Engineer: The target is a bacterial DUF4180 domain-containing protein: MHEHTVVRMGSVRVLACADSGAVLVHEQDARELIAAAWEVQASWLAIPVERLAPTFFDLRSGLAGALLQKFVNYRLHVAVIGDLSAHTRGSKALAEFVAESNAGGNVWFVSSRAALQARLTETAIER

The starting binder is a nanobody: QVQLQESGGGLVQPGGSLRLSCAASGSISSYGIMGWYRQAPGKQRELVAAIINGTTLDYADSVKGRFTISRDNAKNTVYLQMNSLKPEDTAVYYCTAFNVEPRKAYWGQGTQVTVSS

A model of the two together, with the target as the first chain:
């Protein structure tokens, strides 16, 4: 209850996770957020970078792939919120993964909630 | 507009089996995902199994190889076959349906499963 807020951005409802709280360390940590998002009719999760384990940013761990794919399989879109420049400077693979994800429609890496809102609003207008 | 009715819970000895059923009323043609969550006292709810369009989507690691989810589309019913039950499986089991259009989650009232010698 206190960990999340529900925000409408453009035509969609977003479950916005608080900056503080339990860190997502394993793939199965997604399942409580999945239920929470569906209960409030959200189609997007906004997850601050502070809520993700350091291993998420090491693609060799498999955590990013496993976590993000689980959300998408449950018909949810994901926005990772915050500054990733320290991580992407140290990993070409992560930088490419972020760029490829941002080109699609399911998983976005954006600098802020405001940036997410701007992009979701733009997407709704084009429809 | 969708109602979920669970059945099949009860008391069983370790190593035993139970079959949970969940009948859905209303339109389920737009359902994306059906499944089961469970919650033991003092613990967070956890996903047990999920199915989409008759294809298994997910099992919790703790139940893989022991539990099987299936769906009978003609009866609008999802099943959870639970074999080799352990005391750790003791929980209230909730049927869920995550409908895509309109986007809404439906939860059953829950059925108690108790595994005790």
């Amino acid at each position: 209850m206190h960990e999340h807020t529900v925000v409408r951005m453009g035509s969609v409802r977003v479950l916005a996770c608080a900056d503080s709280g339990a860190v997502l360390v394993h793939e199965q940590d997604a399942r409580e957020l999945i239920a929470a998002a569906w209960e409030v009719q959200a189609s997007w999760l906004a997850i601050p970078v502070e809520r993700l384990a350091p291993t998420f940013f090491d693609l060799r761990s498999g955590l990013a792939g496993a976590l993000l794919q689980k959300f998408v399989n449950y018909r949810l879109h994901v926005a990772v919120i915050g500054d990733l420049s320290a991580h992407t400077r140290g990993s070409k693979a992560l930088a490419e993964f972020v760029a490829e994800s941002n080109a699609g429609g399911n998983v976005w890496f954006v600098s802020s909630r405001a940036a997410l809102q701007a992009r979701l609003t733009e997407t709704a207008i084009e429809r | 507009q969708v109602q979920l009715q669970e059945s099949g819970g009860g008391l069983v000895q370790p190593g035993g089996s139970l079959r949970l059923s969940c009948a859905a009323s209303g339109s389920i043609s737009s359902y994306g995902i059906m499944g089961w969550y469970r919650q033991a006292p003092g613990k967070q709810r956890e996903l047990v199994a999920a199915i989409i369009n008759g294809t298994t989507l997910d099992y919790a690691d703790s139940v893989k190889g022991r539990f099987t989810i299936s769906r009978d589309n003609a009866k609008n019913t999802v099943y959870l076959q639970m074999n080799s039950l352990k005391p750790e499986d003791t929980a209230v089991y909730y049927c869920t349906a995550f409908n895509v259009e309109p986007r809404k989650a439906y939860w059953g009232q829950g059925t108690q499963v108790t595994v005790s010698s």

Where does it sit?

Analyst: Against a mostly helical target surface that includes Arg31, Glu32, Ala35, Trp38, Glu39, Lys70, Asn73 and Tyr74, with loops adding Gln41 to Ser43, Arg75 and Leu76. Numbering is sequential along each chain, not an antibody scheme. Every structure and binding outcome here is computed, not measured.

Engineer: The starting design is our incumbent. In its CDR3, Phe98 rests on target Trp38 and Tyr74, while Arg103 lies against target Trp38, Gln41 and Ser43 and hydrogen-bonds to the Arg75 backbone. Does Phe98 to Trp with Arg103 to Leu strengthen predicted binding?

Analyst: No, it weakens greatly, and the mutant has no reliable pose. Tryptophan may crowd the site, and leucine lacks arginine's hydrogen-bonding tip, but their effects can't be separated.

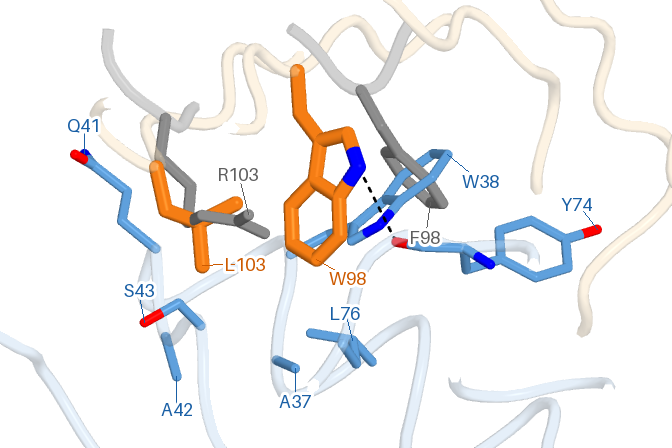
Phe98 to Trp and Arg103 to Leu near target Trp38, Gln41 and Tyr74, with old side chains gray, new ones orange and target residues blue. Each close-up shows one of several predicted models, with close polar atoms joined by dashes; a bond that most other predictions lack is treated as absent in the text.

Engineer: Binder Asp58, in CDR2, forms salt bridges with target Arg31 and Lys70, and both touches and hydrogen-bonds to Tyr74. Is Asp58 to Trp a gain or a loss?

Analyst: A large predicted loss, with no dependable placement. A bulky neutral ring probably can't replace a small carboxylate between positive side chains.

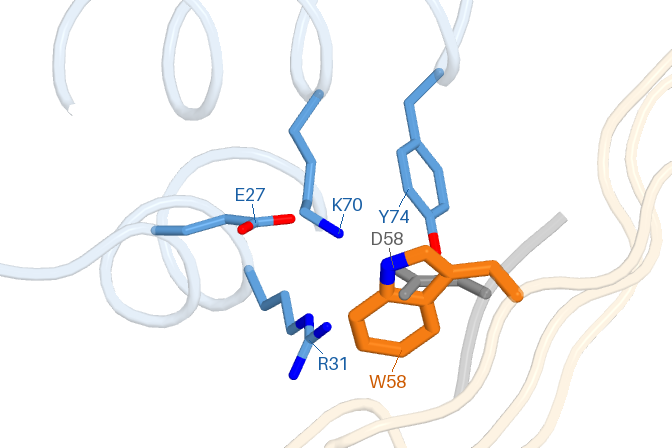
Asp58 to Trp, overlaid on the incumbent's pose, with target Arg31, Lys70 and Tyr74.

Engineer: Binder Val100, in CDR3, only grazes target Trp38 and Arg75. Rate Val100 to Trp together with Arg103 to Leu: helps, hurts or neutral?

Analyst: Hurts badly in the prediction, leaving the pose uncertain. Losing arginine's contacts could explain it, though the added bulk may contribute.

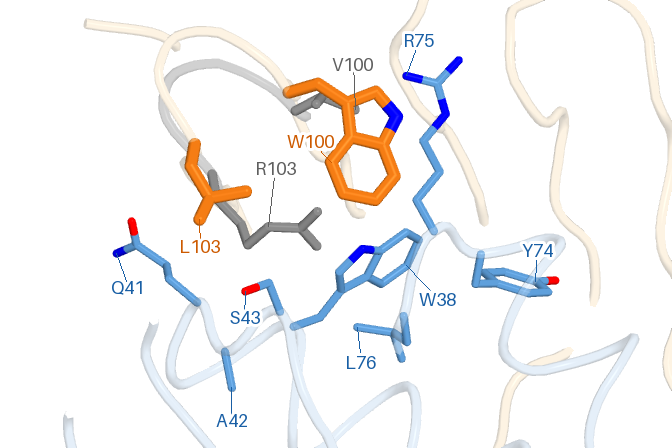
Val100 to Trp and Arg103 to Leu near target Trp38, Tyr74 and Arg75.

Engineer: Binder Tyr31, in CDR1, has no steady target contact, and Asn99, in CDR3, just brushes target Trp38. Would Tyr31 to Asp with Asn99 to Asp make binding worse or better?

Analyst: Better, as modelled, and this mutant becomes the incumbent. Contacts at both positions are unchanged, so they don't explain it. Added negative charge may suit nearby target Arg75, but neither mutation can take the credit alone.

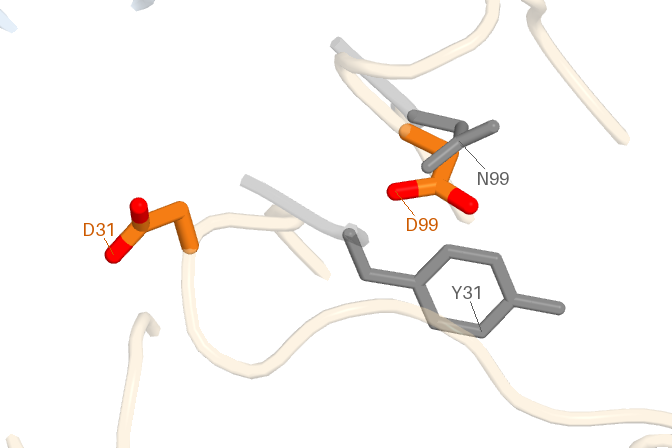
Tyr31 to Asp and Asn99 to Asp, with no target residue close enough to draw.

Engineer: Binder Phe98 sits against target Trp38 and Tyr74. Does Phe98 to Gly bring stronger binding?

Analyst: No, predicted binding falls sharply and no convincing complex forms. Removing the ring likely leaves a cavity beside those aromatics.

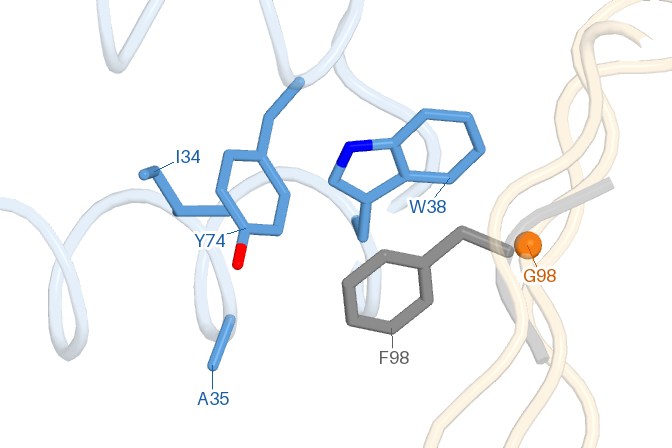
Phe98 to Gly with target Ile34, Ala35, Trp38 and Tyr74.

Engineer: Binder Ala105, in CDR3, touches target Trp38. Is Ala105 to Leu a gain or a loss?

Analyst: A predicted loss. Leucine reaches target Glu39 as well, but framework Tyr37 loses its hydrogen bond to the target's Arg31 backbone, and framework Arg45 loses its packing and salt bridge with target Glu32. The larger side chain may lever the framework away.

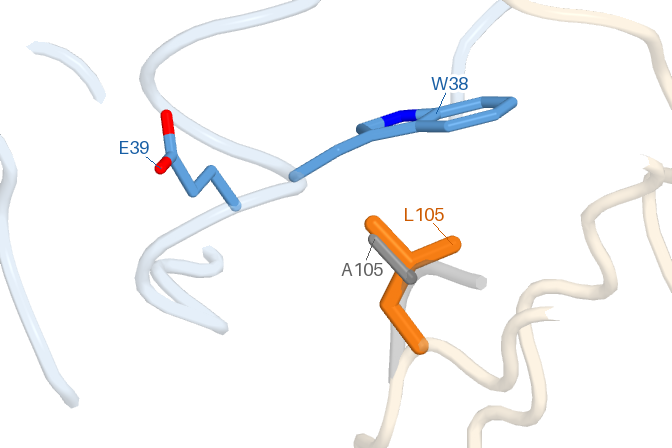
Ala105 to Leu beside target Trp38 and Glu39.

Engineer: Binder Gly54, in CDR2, makes no lasting target contact. How do you rate Gly54 to Pro?

Analyst: It helps in the model, giving a new incumbent. Proline stays off the target, but binder Asp31 gains a backbone hydrogen bond to target Arg75, binder Ile33 meets Arg75 too, and binder Ile52 meets target Asn73. Binder Leu57 leaves target Asn73 and Tyr74, and binder Arg45 stops packing against target Glu32. Proline restricts the backbone, perhaps settling the loop favorably.

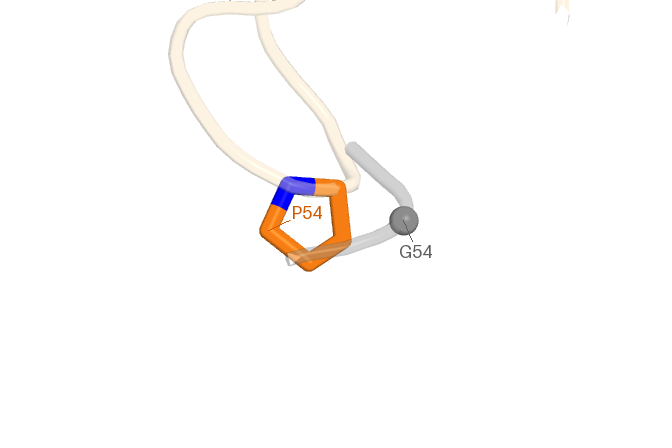
Gly54 to Pro, with no target residue near enough to show.

Engineer: Binder Ile33, in CDR1, leans on target Tyr74 and Arg75, and Arg103 retains its original contacts. Would Ile33 to Val with Arg103 to Phe be worse or better?

Analyst: Far worse, by prediction. Valine keeps its partners and adds target Trp38, and binder Ala105 gains a backbone hydrogen bond to target Gln41. Phenylalanine holds only target Ser43, making it the likelier cause, though it isn't isolated.

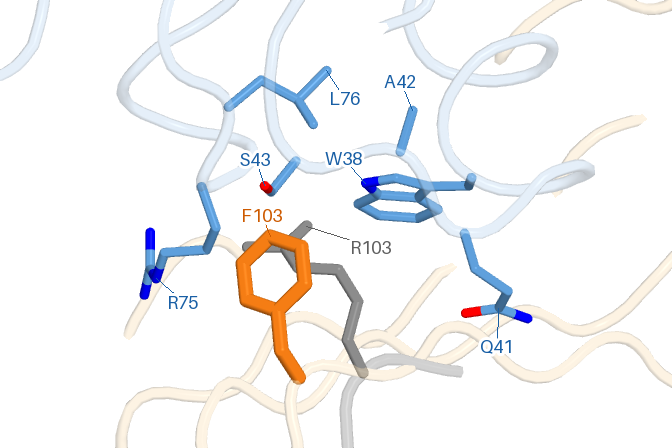
Arg103 to Phe near target Trp38, Ser43 and Arg75.

Engineer: Next to binder Arg103, Lys104 barely reaches target Trp38 and Gln41. Does Arg103 to Leu with Lys104 to Tyr strengthen binding?

Analyst: No, it is predicted to be much weaker. Tyrosine settles against target Gln41, and binder Ala105's backbone hydrogen-bonds to the same residue, but leucine holds no steady contact. Those additions apparently can't replace what arginine supplies.

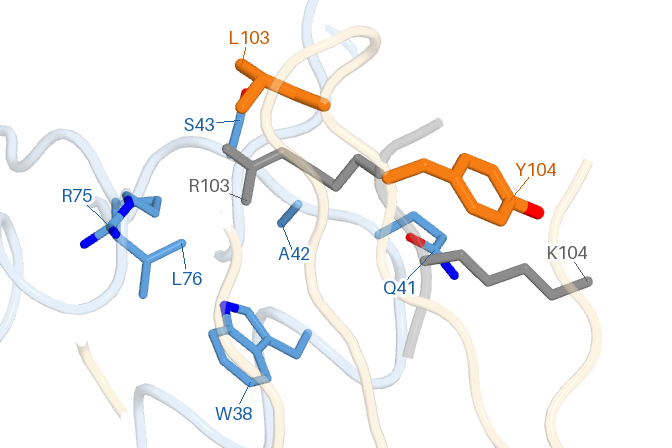
Arg103 to Leu and Lys104 to Tyr near target Trp38, Gln41 and Arg75.

Engineer: In this incumbent, binder Asp58 pairs with target Lys70 and still touches and hydrogen-bonds to Tyr74. Is Asp58 to Asn a gain or a loss?

Analyst: A heavy predicted loss, without a trustworthy pose. Asparagine is nearly the same size and can hydrogen-bond, so the negative charge is probably what matters.

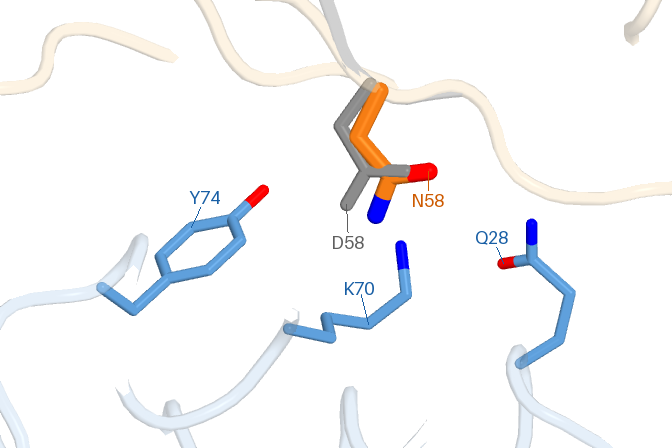
Asp58 to Asn, overlaid on the incumbent's pose, with target Gln28, Lys70 and Tyr74.

Engineer: Binder Tyr59, in CDR2, currently has no stable target contact. Does Tyr59 to Ser help, hurt or do neither?

Analyst: It hurts predicted binding. Serine's backbone hydrogen-bonds to target Arg31, and binder Leu57 returns to target Asn73 and Tyr74. But binder Ile52 loses both those partners, and binder Ile33 leaves target Arg75. The tyrosine may support CDR2's shape.

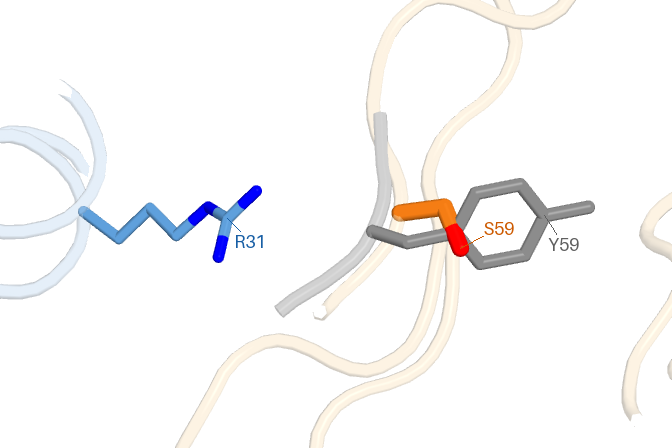
Tyr59 to Ser beside target Arg31.

Engineer: Binder Arg103 still spans target Trp38, Gln41, Ser43 and the Arg75 backbone. Would Arg103 to Lys be worse or better?

Analyst: Much worse, as computed. Lysine gives up those contacts and hydrogen-bonds to target His77, while binder Ala105's backbone bonds to target Gln41. Positive charge alone seems insufficient: arginine's flat guanidinium offers a broader packing surface and more hydrogen-bond donors.

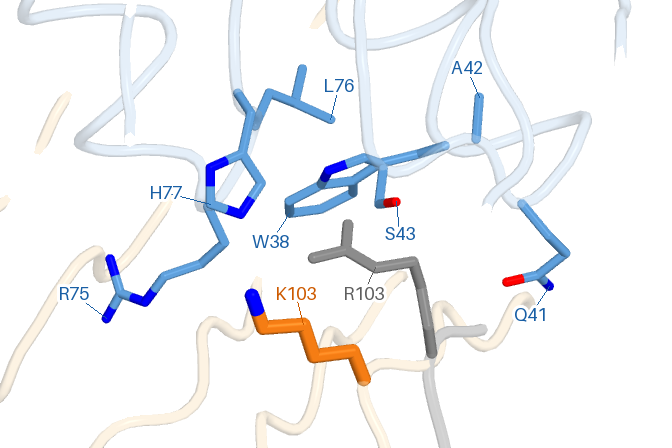
Arg103 to Lys with target Trp38, Gln41, Arg75 and His77.

Engineer: Binder Asp31 now has a salt bridge and a backbone hydrogen bond with target Arg75, and Asp58 holds target Lys70 and Tyr74. Does Asp31 to His with Asp58 to Arg improve binding?

Analyst: No, predicted binding drops steeply, with no credible pose. Arginine probably repels target Lys70 and Arg31. Since neutral replacements at position 58 also fare badly, histidine's share is unknown.

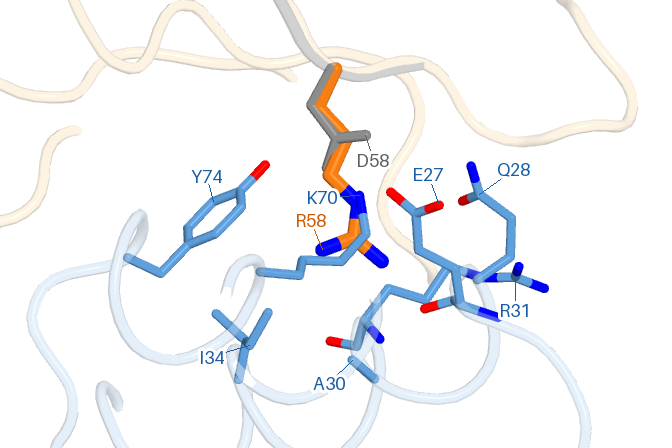
Asp58 to Arg, overlaid on the incumbent's pose, with target Arg31, Lys70 and Tyr74.

Engineer: Binder Gly32, in CDR1, skims target Arg75. Is Gly32 to Ser a gain or a loss?

Analyst: A predicted gain, and this mutant takes over as incumbent. Serine also only skims Arg75. Elsewhere, binder Arg45 regains packing with target Glu32, binder Arg103 hydrogen-bonds to the target's Ala42 backbone, and binder Ala105 reaches target Glu39. The effect looks indirect, perhaps from a less flexible CDR1.

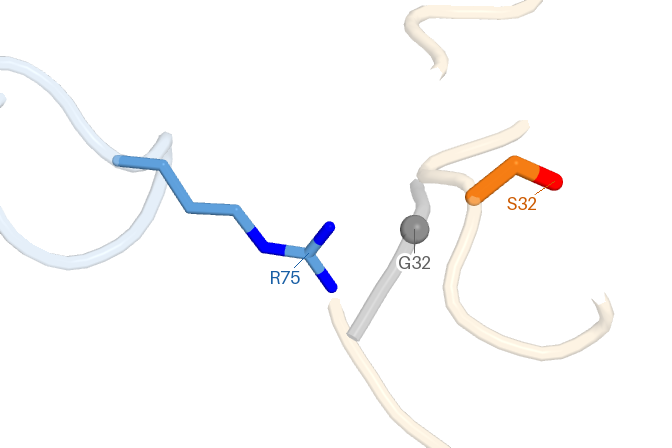
Gly32 to Ser beside target Arg75.

Engineer: Binder Asn53, in CDR2, has no regular contact with the target. How does Asn53 to Ser rate?

Analyst: About neutral in the prediction, so the incumbent stays. Serine makes no steady contact either, and binder Val100 slips off target Arg75 at little apparent cost.

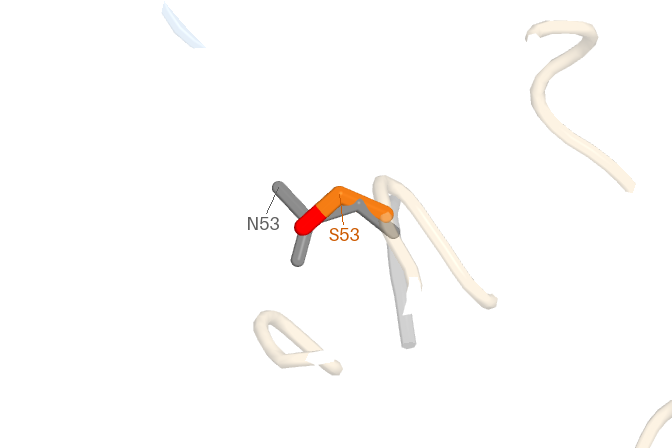
Asn53 to Ser, with no target residue within drawing range.

Engineer: Binder Ser32 lightly touches target Arg75. Would Ser32 to Asn be worse or better?

Analyst: Neither, as modelled, and serine stays. Asparagine touches just as lightly. Binder Asp31 trades its backbone hydrogen bond to target Arg75 for a salt bridge, while target Glu39 loses binder Ala105's packing and binder Trp107's hydrogen bond. Either polar residue may restrain the loop similarly.

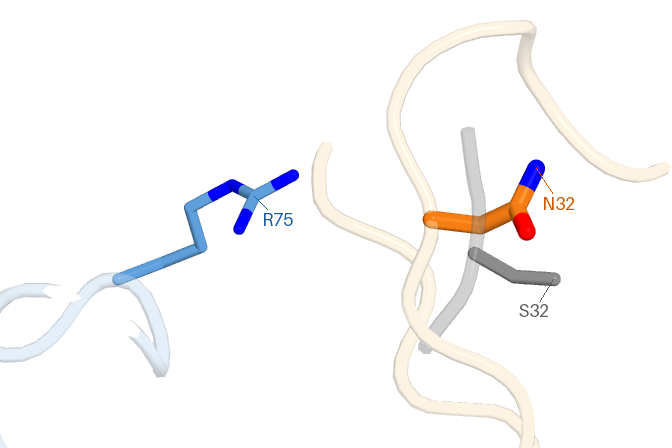
Ser32 to Asn beside target Arg75.

Engineer: Binder Arg103 lies along target Trp38, Gln41 and Ser43, hydrogen-bonding to the Ala42 and Arg75 backbones and, through its own backbone, to Gln41. Does Arg103 to Met strengthen binding?

Analyst: No, predicted binding is far weaker. Methionine keeps only target Ser43, and binder Ala105 loses target Glu39. A long flexible chain without the guanidinium apparently can't anchor there.

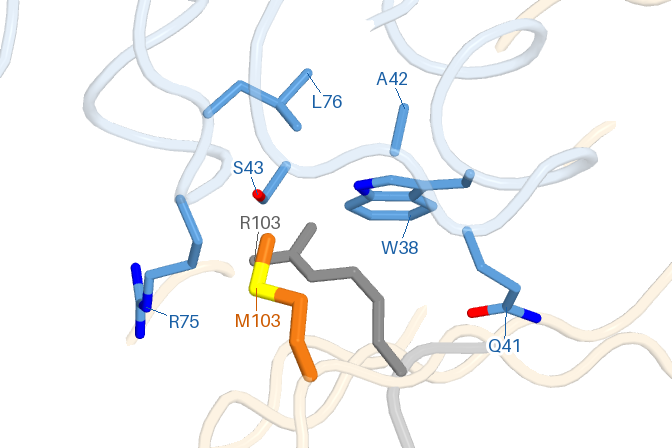
Arg103 to Met near target Trp38, Gln41, Ser43 and Arg75.

Engineer: Which design is best overall?

Analyst: The incumbent carrying Tyr31 to Asp, Gly32 to Ser, Gly54 to Pro and Asn99 to Asp. Its interface is confidently modelled, and its predicted binding is far better than the start's: QVQLQESGGGLVQPGGSLRLSCAASGSISSDSIMGWYRQAPGKQRELVAAIINPTTLDYADSVKGRFTISRDNAKNTVYLQMNSLKPEDTAVYYCTAFDVEPRKAYWGQGTQVTVSS

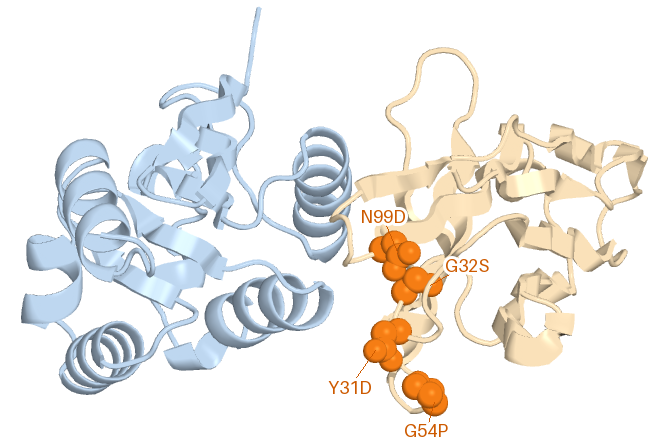
The final complex, target pale blue and binder pale orange, with side chains that differ from the start as orange spheres.

Engineer: What does this target want from a binder?

Analyst: The predictions favor aspartate at binder position 58, facing target Arg31, Lys70 and Tyr74; arginine at 103, lying on target Trp38 and bonding to the loop backbones; and phenylalanine at 98, against target Ala35, Trp38 and Tyr74. Binder Ile33 and Ile52 add hydrophobic contact around target Tyr74. Framework Tyr37, Arg45 and Trp107 hold the target helix from Arg31 to Glu39, though they go untested.

Predicted gains come from the margins: proline at binder position 54, serine or asparagine at 32, and aspartates at 31 and 99, introduced as a pair. The predictions argue against removing the charge at 58, replacing Arg103 even with lysine, stripping the ring from 98, enlarging Ala105 to leucine, or shrinking Tyr59 to serine.